Mutating a minibinder against bacterial PTS sugar transporter subunit IIA

The target is a bacterial PTS sugar transporter subunit IIA.

Target sequence: MPTAPFADPKIEPHLESHLRPTLFIPELRNKRKFSVLEEMVAHLAEQKVTRQAGSVLEVLRQREALGSTGVGKGIAIPHGRSTMVAERAVLLARSTRGIEFDAADGNPVHLCFLIVAPPTERDPVYLQLLAEIVRSVRLARTRQRLLEASDFDSIRSILLGQVAHE

Starting binder: DDDDRRRREERLYRRLQRAVEEFQDFLRYGGRRALRRYLERSGRDDDRDRDRRRDRAYDDRYREFVRKVFKAIYPYLLAVDDEDD

Modelled complex:
């Protein structure tokens, strides 16, 4: 059957549906890559995204071994697929102090978008989230506003394209 | 100038999207099919050697797609920011 093209899709529709206040760390305690990944996975376990934090952490460590997920400009997008994750989830974690994450540009990371998903070969949303996250944080002013934001509602509004002047 | 910058940013964003779509296709359909064809064209080995070669070829392609996606991210971010300098 032919599929009609989307006439006017929302900007970043998959990111919008995955931004949840319970999947947010306003300030990471740790400042080194592995400890930060462990801290984020512990939060996922606390929020019942997984029952097996150790298994999810190992998937993330194996992904980092392929090359850092610190993409530059203060951004990291660690990600992995695990049978211990029943539903795709995005965890946003912030560090105003900075994380030693071995990022592509050599700078500290300040915003981590952790994407976890079940291992499915037919889930296009998992990888489309990666592209949407990159687009949502593309502007230096946006990245700065995210670091200065005081609560999750502000973070959400900024990521989804709120006008800079209010 | 602003139109040229916007067009470059859009081109780089579309390259990122395309890399993501190619990776999705690899994960969904192409990786196993393409790998099988490659190994069949390379000739016949015993089952153990073919299985090991297939596993390494799949892992190499997976790593290639991951690197391609991540290599597309930083140029896009840099292009958006290049007026800062």
């Amino acid at each position: 059957m032919p599929t009609a093209p989307f006439a006017d899709p929302k900007i970043e529709p998959h990111l919008e549906s995955h931004l949840r206040p319970t999947l947010f760390i306003p300030e990471l305690r740790n400042k080194r890559k592995f400890s930060v990944l462990e801290e984020m996975v512990a939060h996922l376990a606390e929020q019942k995204v997984t029952r097996q934090a150790g298994s999810v952490l190992e998937v993330l460590r194996q992904r980092e071994a392929l090359g850092s997920t610190g993409v530059g400009k203060g951004i990291a997008i660690p990600h992995g697929r695990s049978t211990m994750v029943a539903e795709r989830a995005v965890l946003l974690a912030r560090s105003t102090r900075g994380i030693e994450f071995d990022a592509a540009d050599g700078n500290p990371v300040h915003l981590c978008f952790l994407i976890v998903a079940p291992p499915t070969e037919r889930d296009p949303v998992y990888l489309q989230l990666l592209a949407e996250i990159v687009r949502s944080v593309r502007l230096a002013r946006t990245r700065q506003r995210l670091l200065e934001a005081s609560d999750f509602d502000s973070i959400r509004s900024i990521l989804l394209g709120q006008v800079a002047h209010e | 100038d602003d139109d040229d910058r916007r067009r470059r940013e859009e081109r780089l964003y579309r390259r990122l999207q395309r890399a993501v779509e190619e990776f999705q296709d690899f994960l969904r359909y192409g990786g196993r099919r393409a790998l099988r064809r490659y190994l069949e064209r390379s000739g016949r080995d015993d089952d153990r050697d073919r299985d090991r070669r297939r596993d390494r070829a799949y892992d190499d392609r997976y790593r290639e797609f991951v690197r391609k996606v991540f290599k597309a991210i930083y140029p896009y971010l840099l292009a958006v920011d290049d007026e800062d300098d």

All structures and outcomes here come from computational prediction, and none has been checked by experiment.

The first mutant puts V66E and L77D into helix 2 of the starting binder, our initial template, and is predicted to bind far more weakly. In the template, V66 rests against target R63, and L77 against target K73, V134 and R138. The mutant cannot be placed reliably. Acids might seem to suit such basic neighbors, but losing nonpolar packing probably costs more than the charges return.

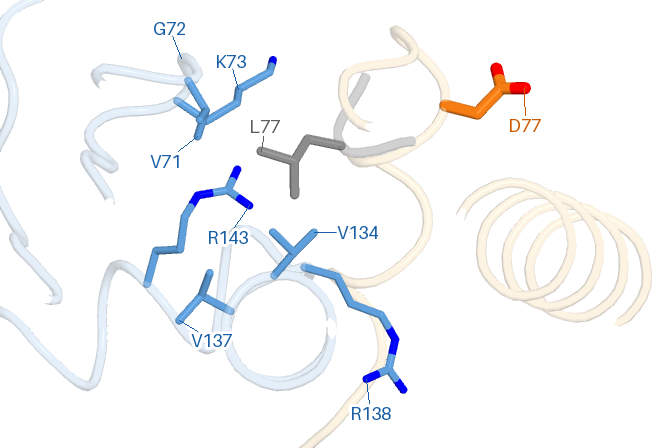
L77D overlaid on the earlier pose near target K73, V134 and R138, with the old side chain gray, the new one orange and target residues blue. Dashes in these pictures mark polar contacts in a single prediction; a bond that most other predictions lack is treated as absent in the text.

With A34R in helix 1, the modelled interface improves, and this mutant becomes the template. Neither side chain keeps a contact with the target, so the effect is presumably indirect. Salt bridges appear elsewhere, from binder E10 to target R135 and from binder R28 to target D123.

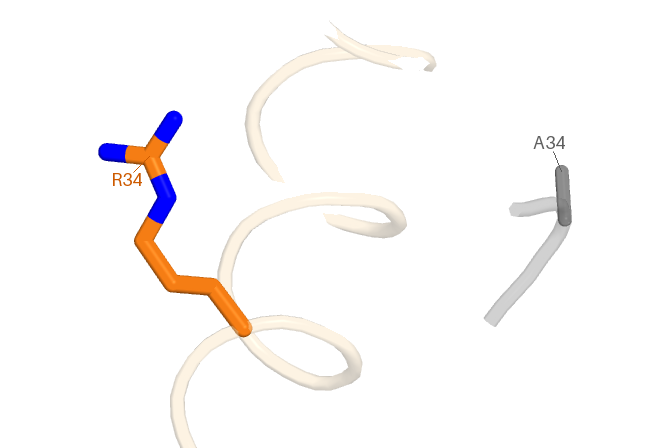
A34R, with the old binder overlaid on the new pose and no target residue near enough to draw.

G31F in helix 1 plus Y74V in helix 2 reduces predicted binding. Binder Y74 reaches target loop residues G72, K73 and D105, whereas valine meets only target V71. The new F31 just grazes target E121, the binder shifts, and its E10 salt bridge goes. The lost reach of the tyrosine is a plausible cause, though the mutations are not separated here.

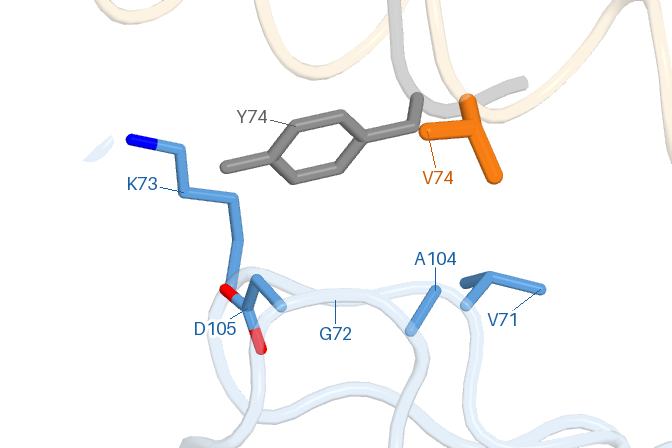
Y74V beside target V71, G72, K73 and D105.

The helix 1 mutant E10R, Y13W, Q24M is predicted to bind more tightly and takes over as the template. Binder R10 gives up the glutamate's bridge to target R135, while W13 keeps the tyrosine's contact with R135 and adds target F6. M24 lies against target P124, L127 and Q128 as glutamine does, and its greasier chain may suit proline and leucine better. Binder R67 also gains a hydrogen bond to the backbone of target L66. No single mutation can take the credit.

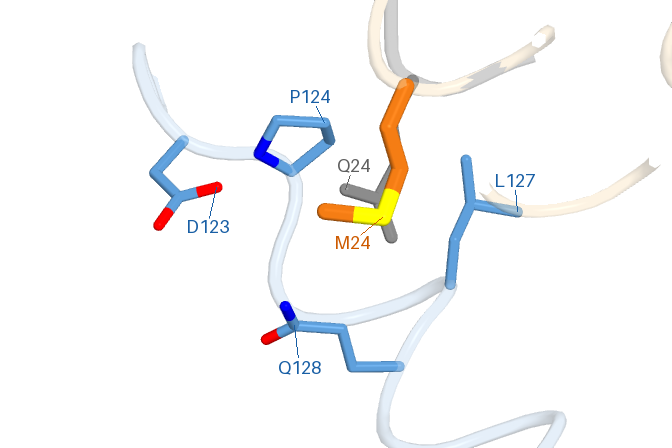
Q24M among target D123, P124, L127 and Q128.

Combining F23E, F70M and P75D makes the modelled interface deteriorate sharply. Binder E23 still touches target L127, but sets a charge against a hydrocarbon. In helix 2, F70 nestles among target T69, V71, H79 and L130, which methionine only skims. Binder position 75 makes no lasting contact either way. Either lost ring could contribute.

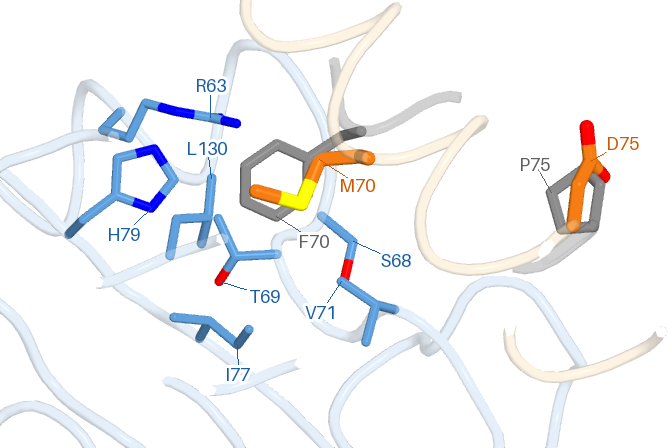
F70M and P75D with target T69, V71, H79 and L130.

V80I alone, late in helix 2, greatly reduces predicted binding. The valine leans on target R138, and with isoleucine no dependable placement emerges. The contacts do not explain so large a response to one extra carbon.

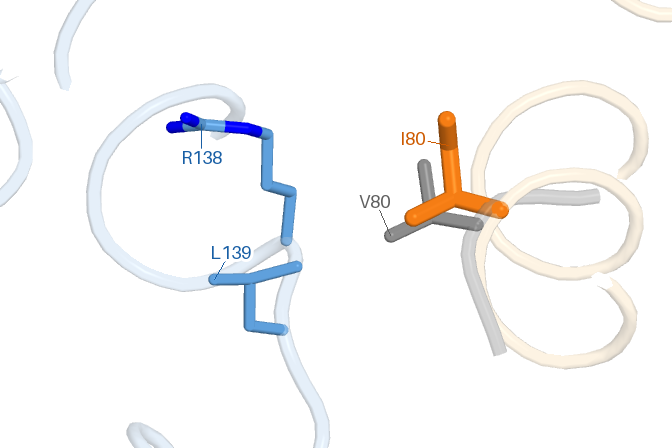
V80I next to target R138 and L139.

The F23H mutant is predicted to bind much more weakly. Histidine keeps this helix 1 position against target L127, but the binder moves, and its M24 and L27 lose target L127 and Y126 respectively. Together with the F23E mutant, this suggests that the site needs a hydrophobic side chain and that a polar ring is a poor substitute.

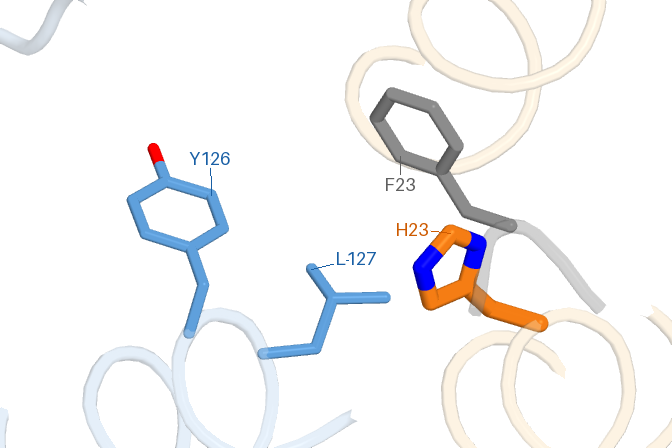
F23H facing target Y126 and L127.

G31F by itself leaves predicted binding about unchanged, so the template keeps its glycine. The ring adds packing against target T120 and R122, where glycine has none, while binder R67 loses its hydrogen bond. This points toward Y74V as the trouble in the earlier pair, although the template differs.

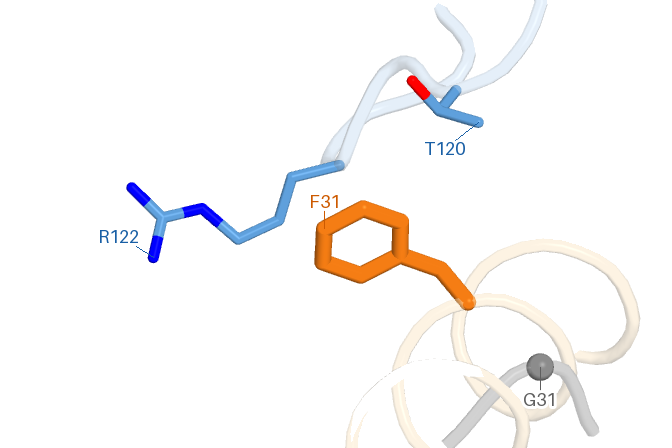
G31F alongside target T120 and R122.

When E21R, I73A and Y74V go in together, predicted binding falls steeply. In helix 1, R21 loses the glutamate's contact with target P5. In helix 2, I73 spans target V71 and V134, but alanine scarcely reaches V134, and V74 again trades the tyrosine's loop contacts for target V71. The binder shifts and its V20 and M24 leave target L127, perhaps because the shortened side chains no longer hold it in register.

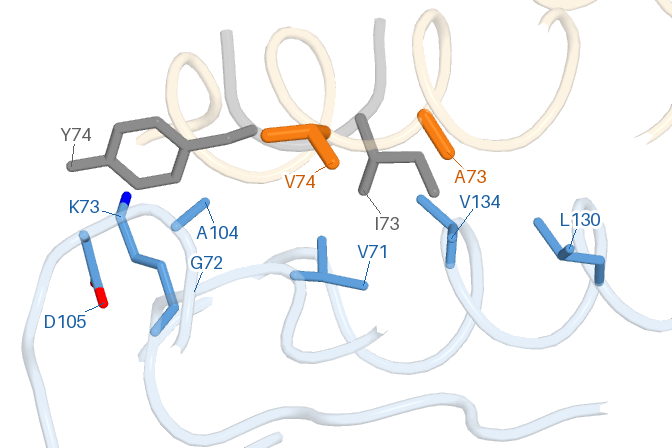
Y74V and I73A with target V71, G72, K73, D105 and V134.

L16F with Q17I improves the modelled interface, and both helix 1 mutations join the template. Binder L16 touches target V134, while the larger F16 covers A131 too. I17 drops the glutamine's contact with target F6 and only brushes A131. Fuller coverage of this nonpolar helix face is a likely reason, but neither mutation is tested alone.

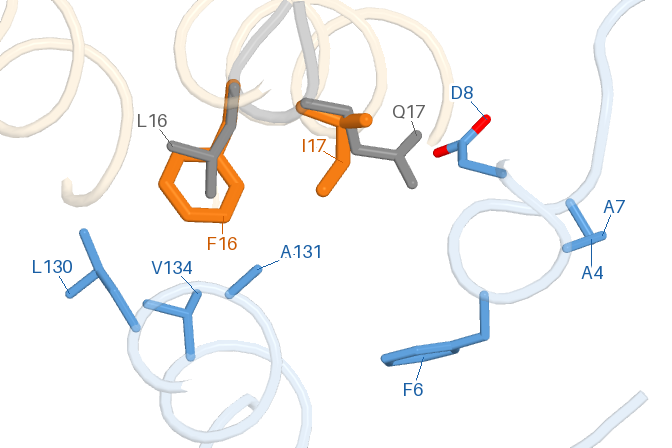
Q17I and L16F near target F6, L130, A131 and V134.

The helix 2 pair V66F and V80I is predicted to bind more weakly. Binder F66 swaps the valine's contact with target R63 for target L66, G67, T69 and H79. I80 sits more firmly on target R138 than valine does, and binder Y62 gains a hydrogen bond to target R63. These richer contacts do not account for the decline, although it agrees in direction with V80I alone.

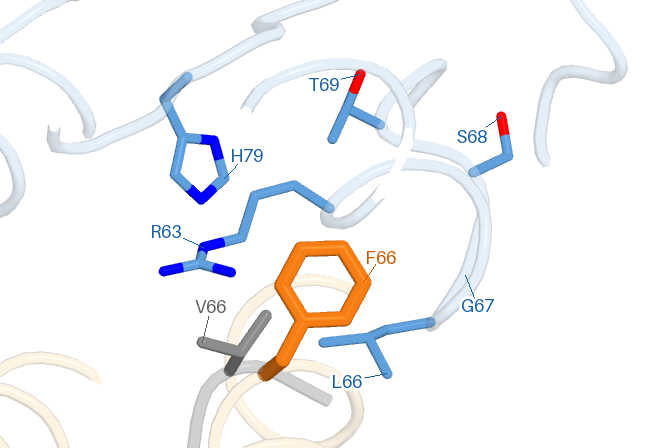
V66F among target R63, L66, G67, T69 and H79.

Tried on the current template, G31F makes little difference to predicted binding and is not kept. The ring again lies against target T120 and R122, and binder R32 no longer sits close to the like-charged R122. Both changes look helpful, yet this loop apparently offers little to gain.

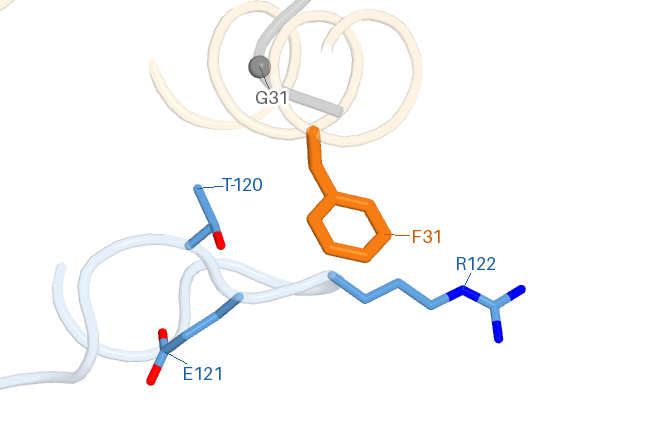
G31F by target T120, E121 and R122.

The modelled interface deteriorates severely with G31F, Y62D and I73A, and the binder has no trustworthy position. In the template, Y62 in helix 2 lightly touches target R81 and Y126, and I73 covers target V71 and V134. Since G31F is neutral alone, suspicion falls on the new acid, the shortened side chain at 73, or both.

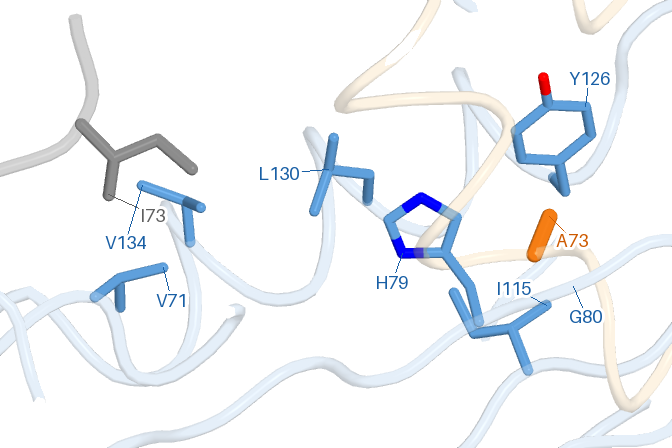
I73A overlaid on the earlier pose, with target V71, H79, L130 and V134.

Pairing V66F with Y74V strongly reduces predicted binding. Binder F66 retains target R63 and adds target L66, G67 and T69. However, Y74 lies across target V71, G72, K73, A104 and D105, and valine manages only faint contact with V71 and A104. As in the other Y74V mutants, a short branched side chain seems unable to cover these loops.

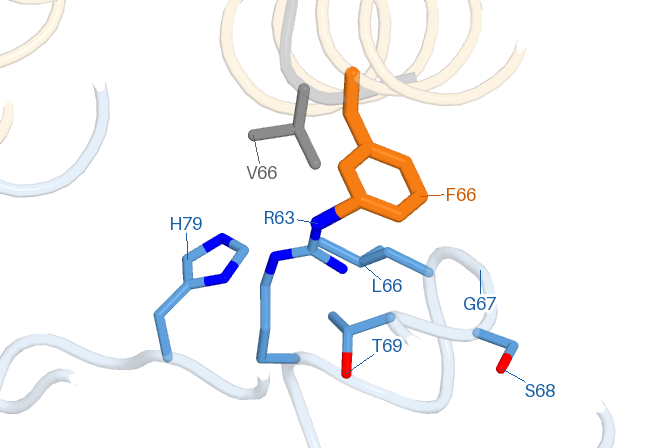
V66F near target R63, L66, G67 and T69.

A mutant carrying F23H, V66F and L78E is predicted to bind more weakly. Binder H23 stays on target L127, and F66 adds target H79 to the contact with target R63. In helix 2, E78 turns the leucine's glancing touch on target K73 into a salt bridge. Given its effect alone, F23H probably outweighs whatever these new contacts offer.

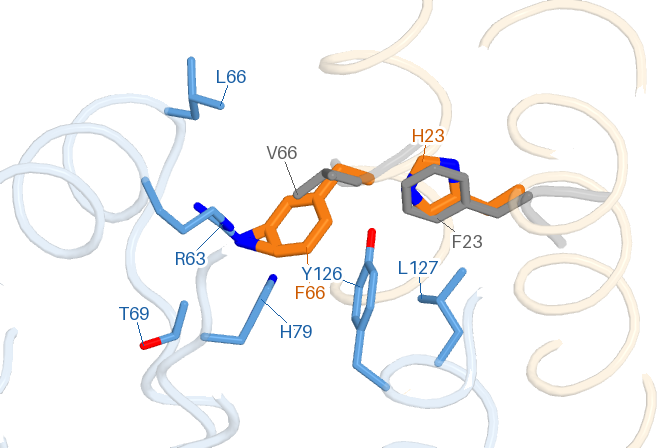
V66F and F23H with target R63, H79, Y126 and L127.

For V66F with F70M, predicted binding is essentially level, and the template stands. Binder M70 keeps target T69 but loses the ring's contacts with target V71, I77, H79 and L130. Meanwhile F66 extends from target R63 to L66, G67, T69 and H79. A ring one helical turn away may compensate for the missing one, though neither mutation is tested singly.

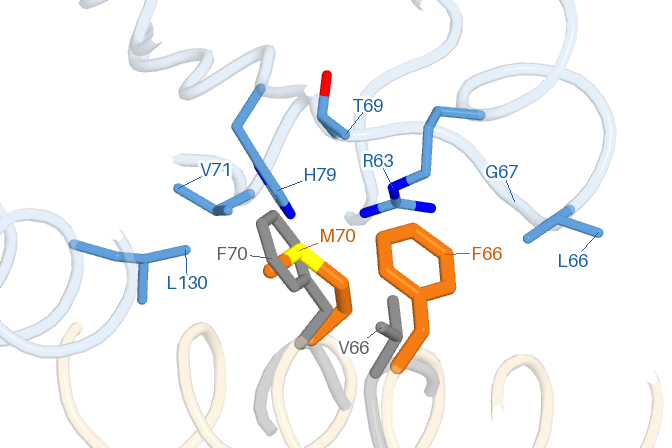
F70M and V66F around target R63, T69, V71, H79 and L130.

I73A on its own is predicted to bind far more weakly. Alanine hardly reaches target V71 and V134, which isoleucine holds closely. New contacts from binder F16 to target L130 and from binder V80 to target L139 do not make up for it. The likely cause is a gap in the hydrophobic packing, which also fits both earlier mutants containing I73A.

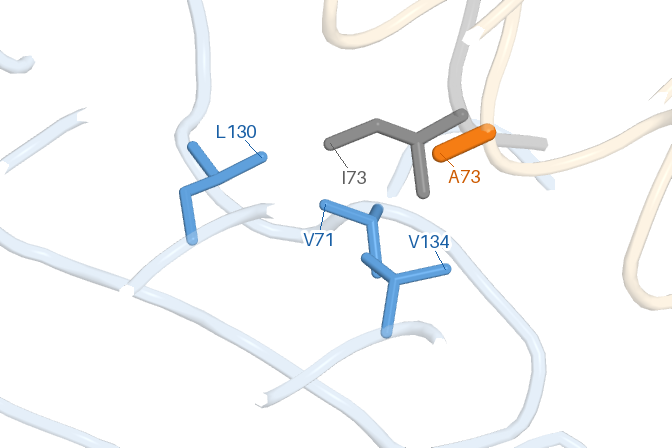
I73A with target V71, L130 and V134.

The best design is the template carrying E10R, Y13W, L16F, Q17I, Q24M and A34R. It is predicted to bind much more tightly than the starting binder, and its interface is modelled with confidence.

Final binder: DDDDRRRRERRLWRRFIRAVEEFMDFLRYGGRRRLRRYLERSGRDDDRDRDRRRDRAYDDRYREFVRKVFKAIYPYLLAVDDEDD

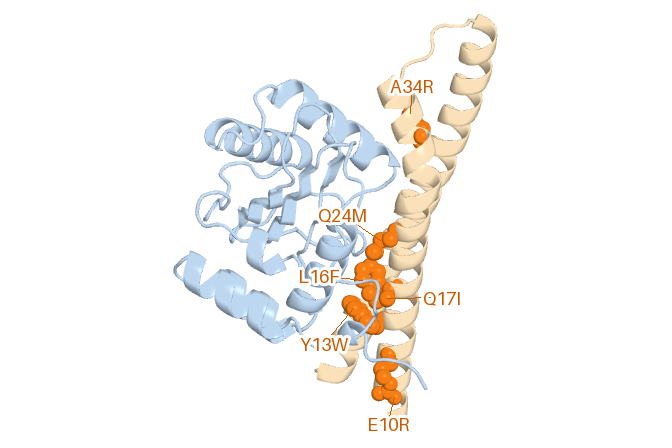
The whole final complex, with the target pale blue, the binder pale orange and side chains that differ from the start as orange spheres.

The predictions favor a binder whose two helices present a hydrophobic face with salt bridges at its edges. On helix 1, that means aromatic W13 and F16 against target R135, A131 and V134, and nonpolar V20, F23, M24 and L27 over the target patch around P124, Y126 and L127. On helix 2, it means a bulky aliphatic I73 between target V71 and V134, probably a long aromatic Y74 across the target loops bearing K73 and D105, and nonpolar L77 against target K73 and R138. A ring near target T69 and H79 also appears useful, supplied by binder F70 or about equally by F66 with M70. At the edges, binder R28 pairs with target D123, and binder D81 with target K73 and R143.

The clearest things to avoid in the binder, according to these predictions, are a polar residue at 23, alanine at 73 and isoleucine at 80. Valine at 74 and acids at 62, 66 or 77 also look unfavorable, though they are seen only in combinations. Extra contact, such as a ring at 31 provides, does not by itself improve predicted binding.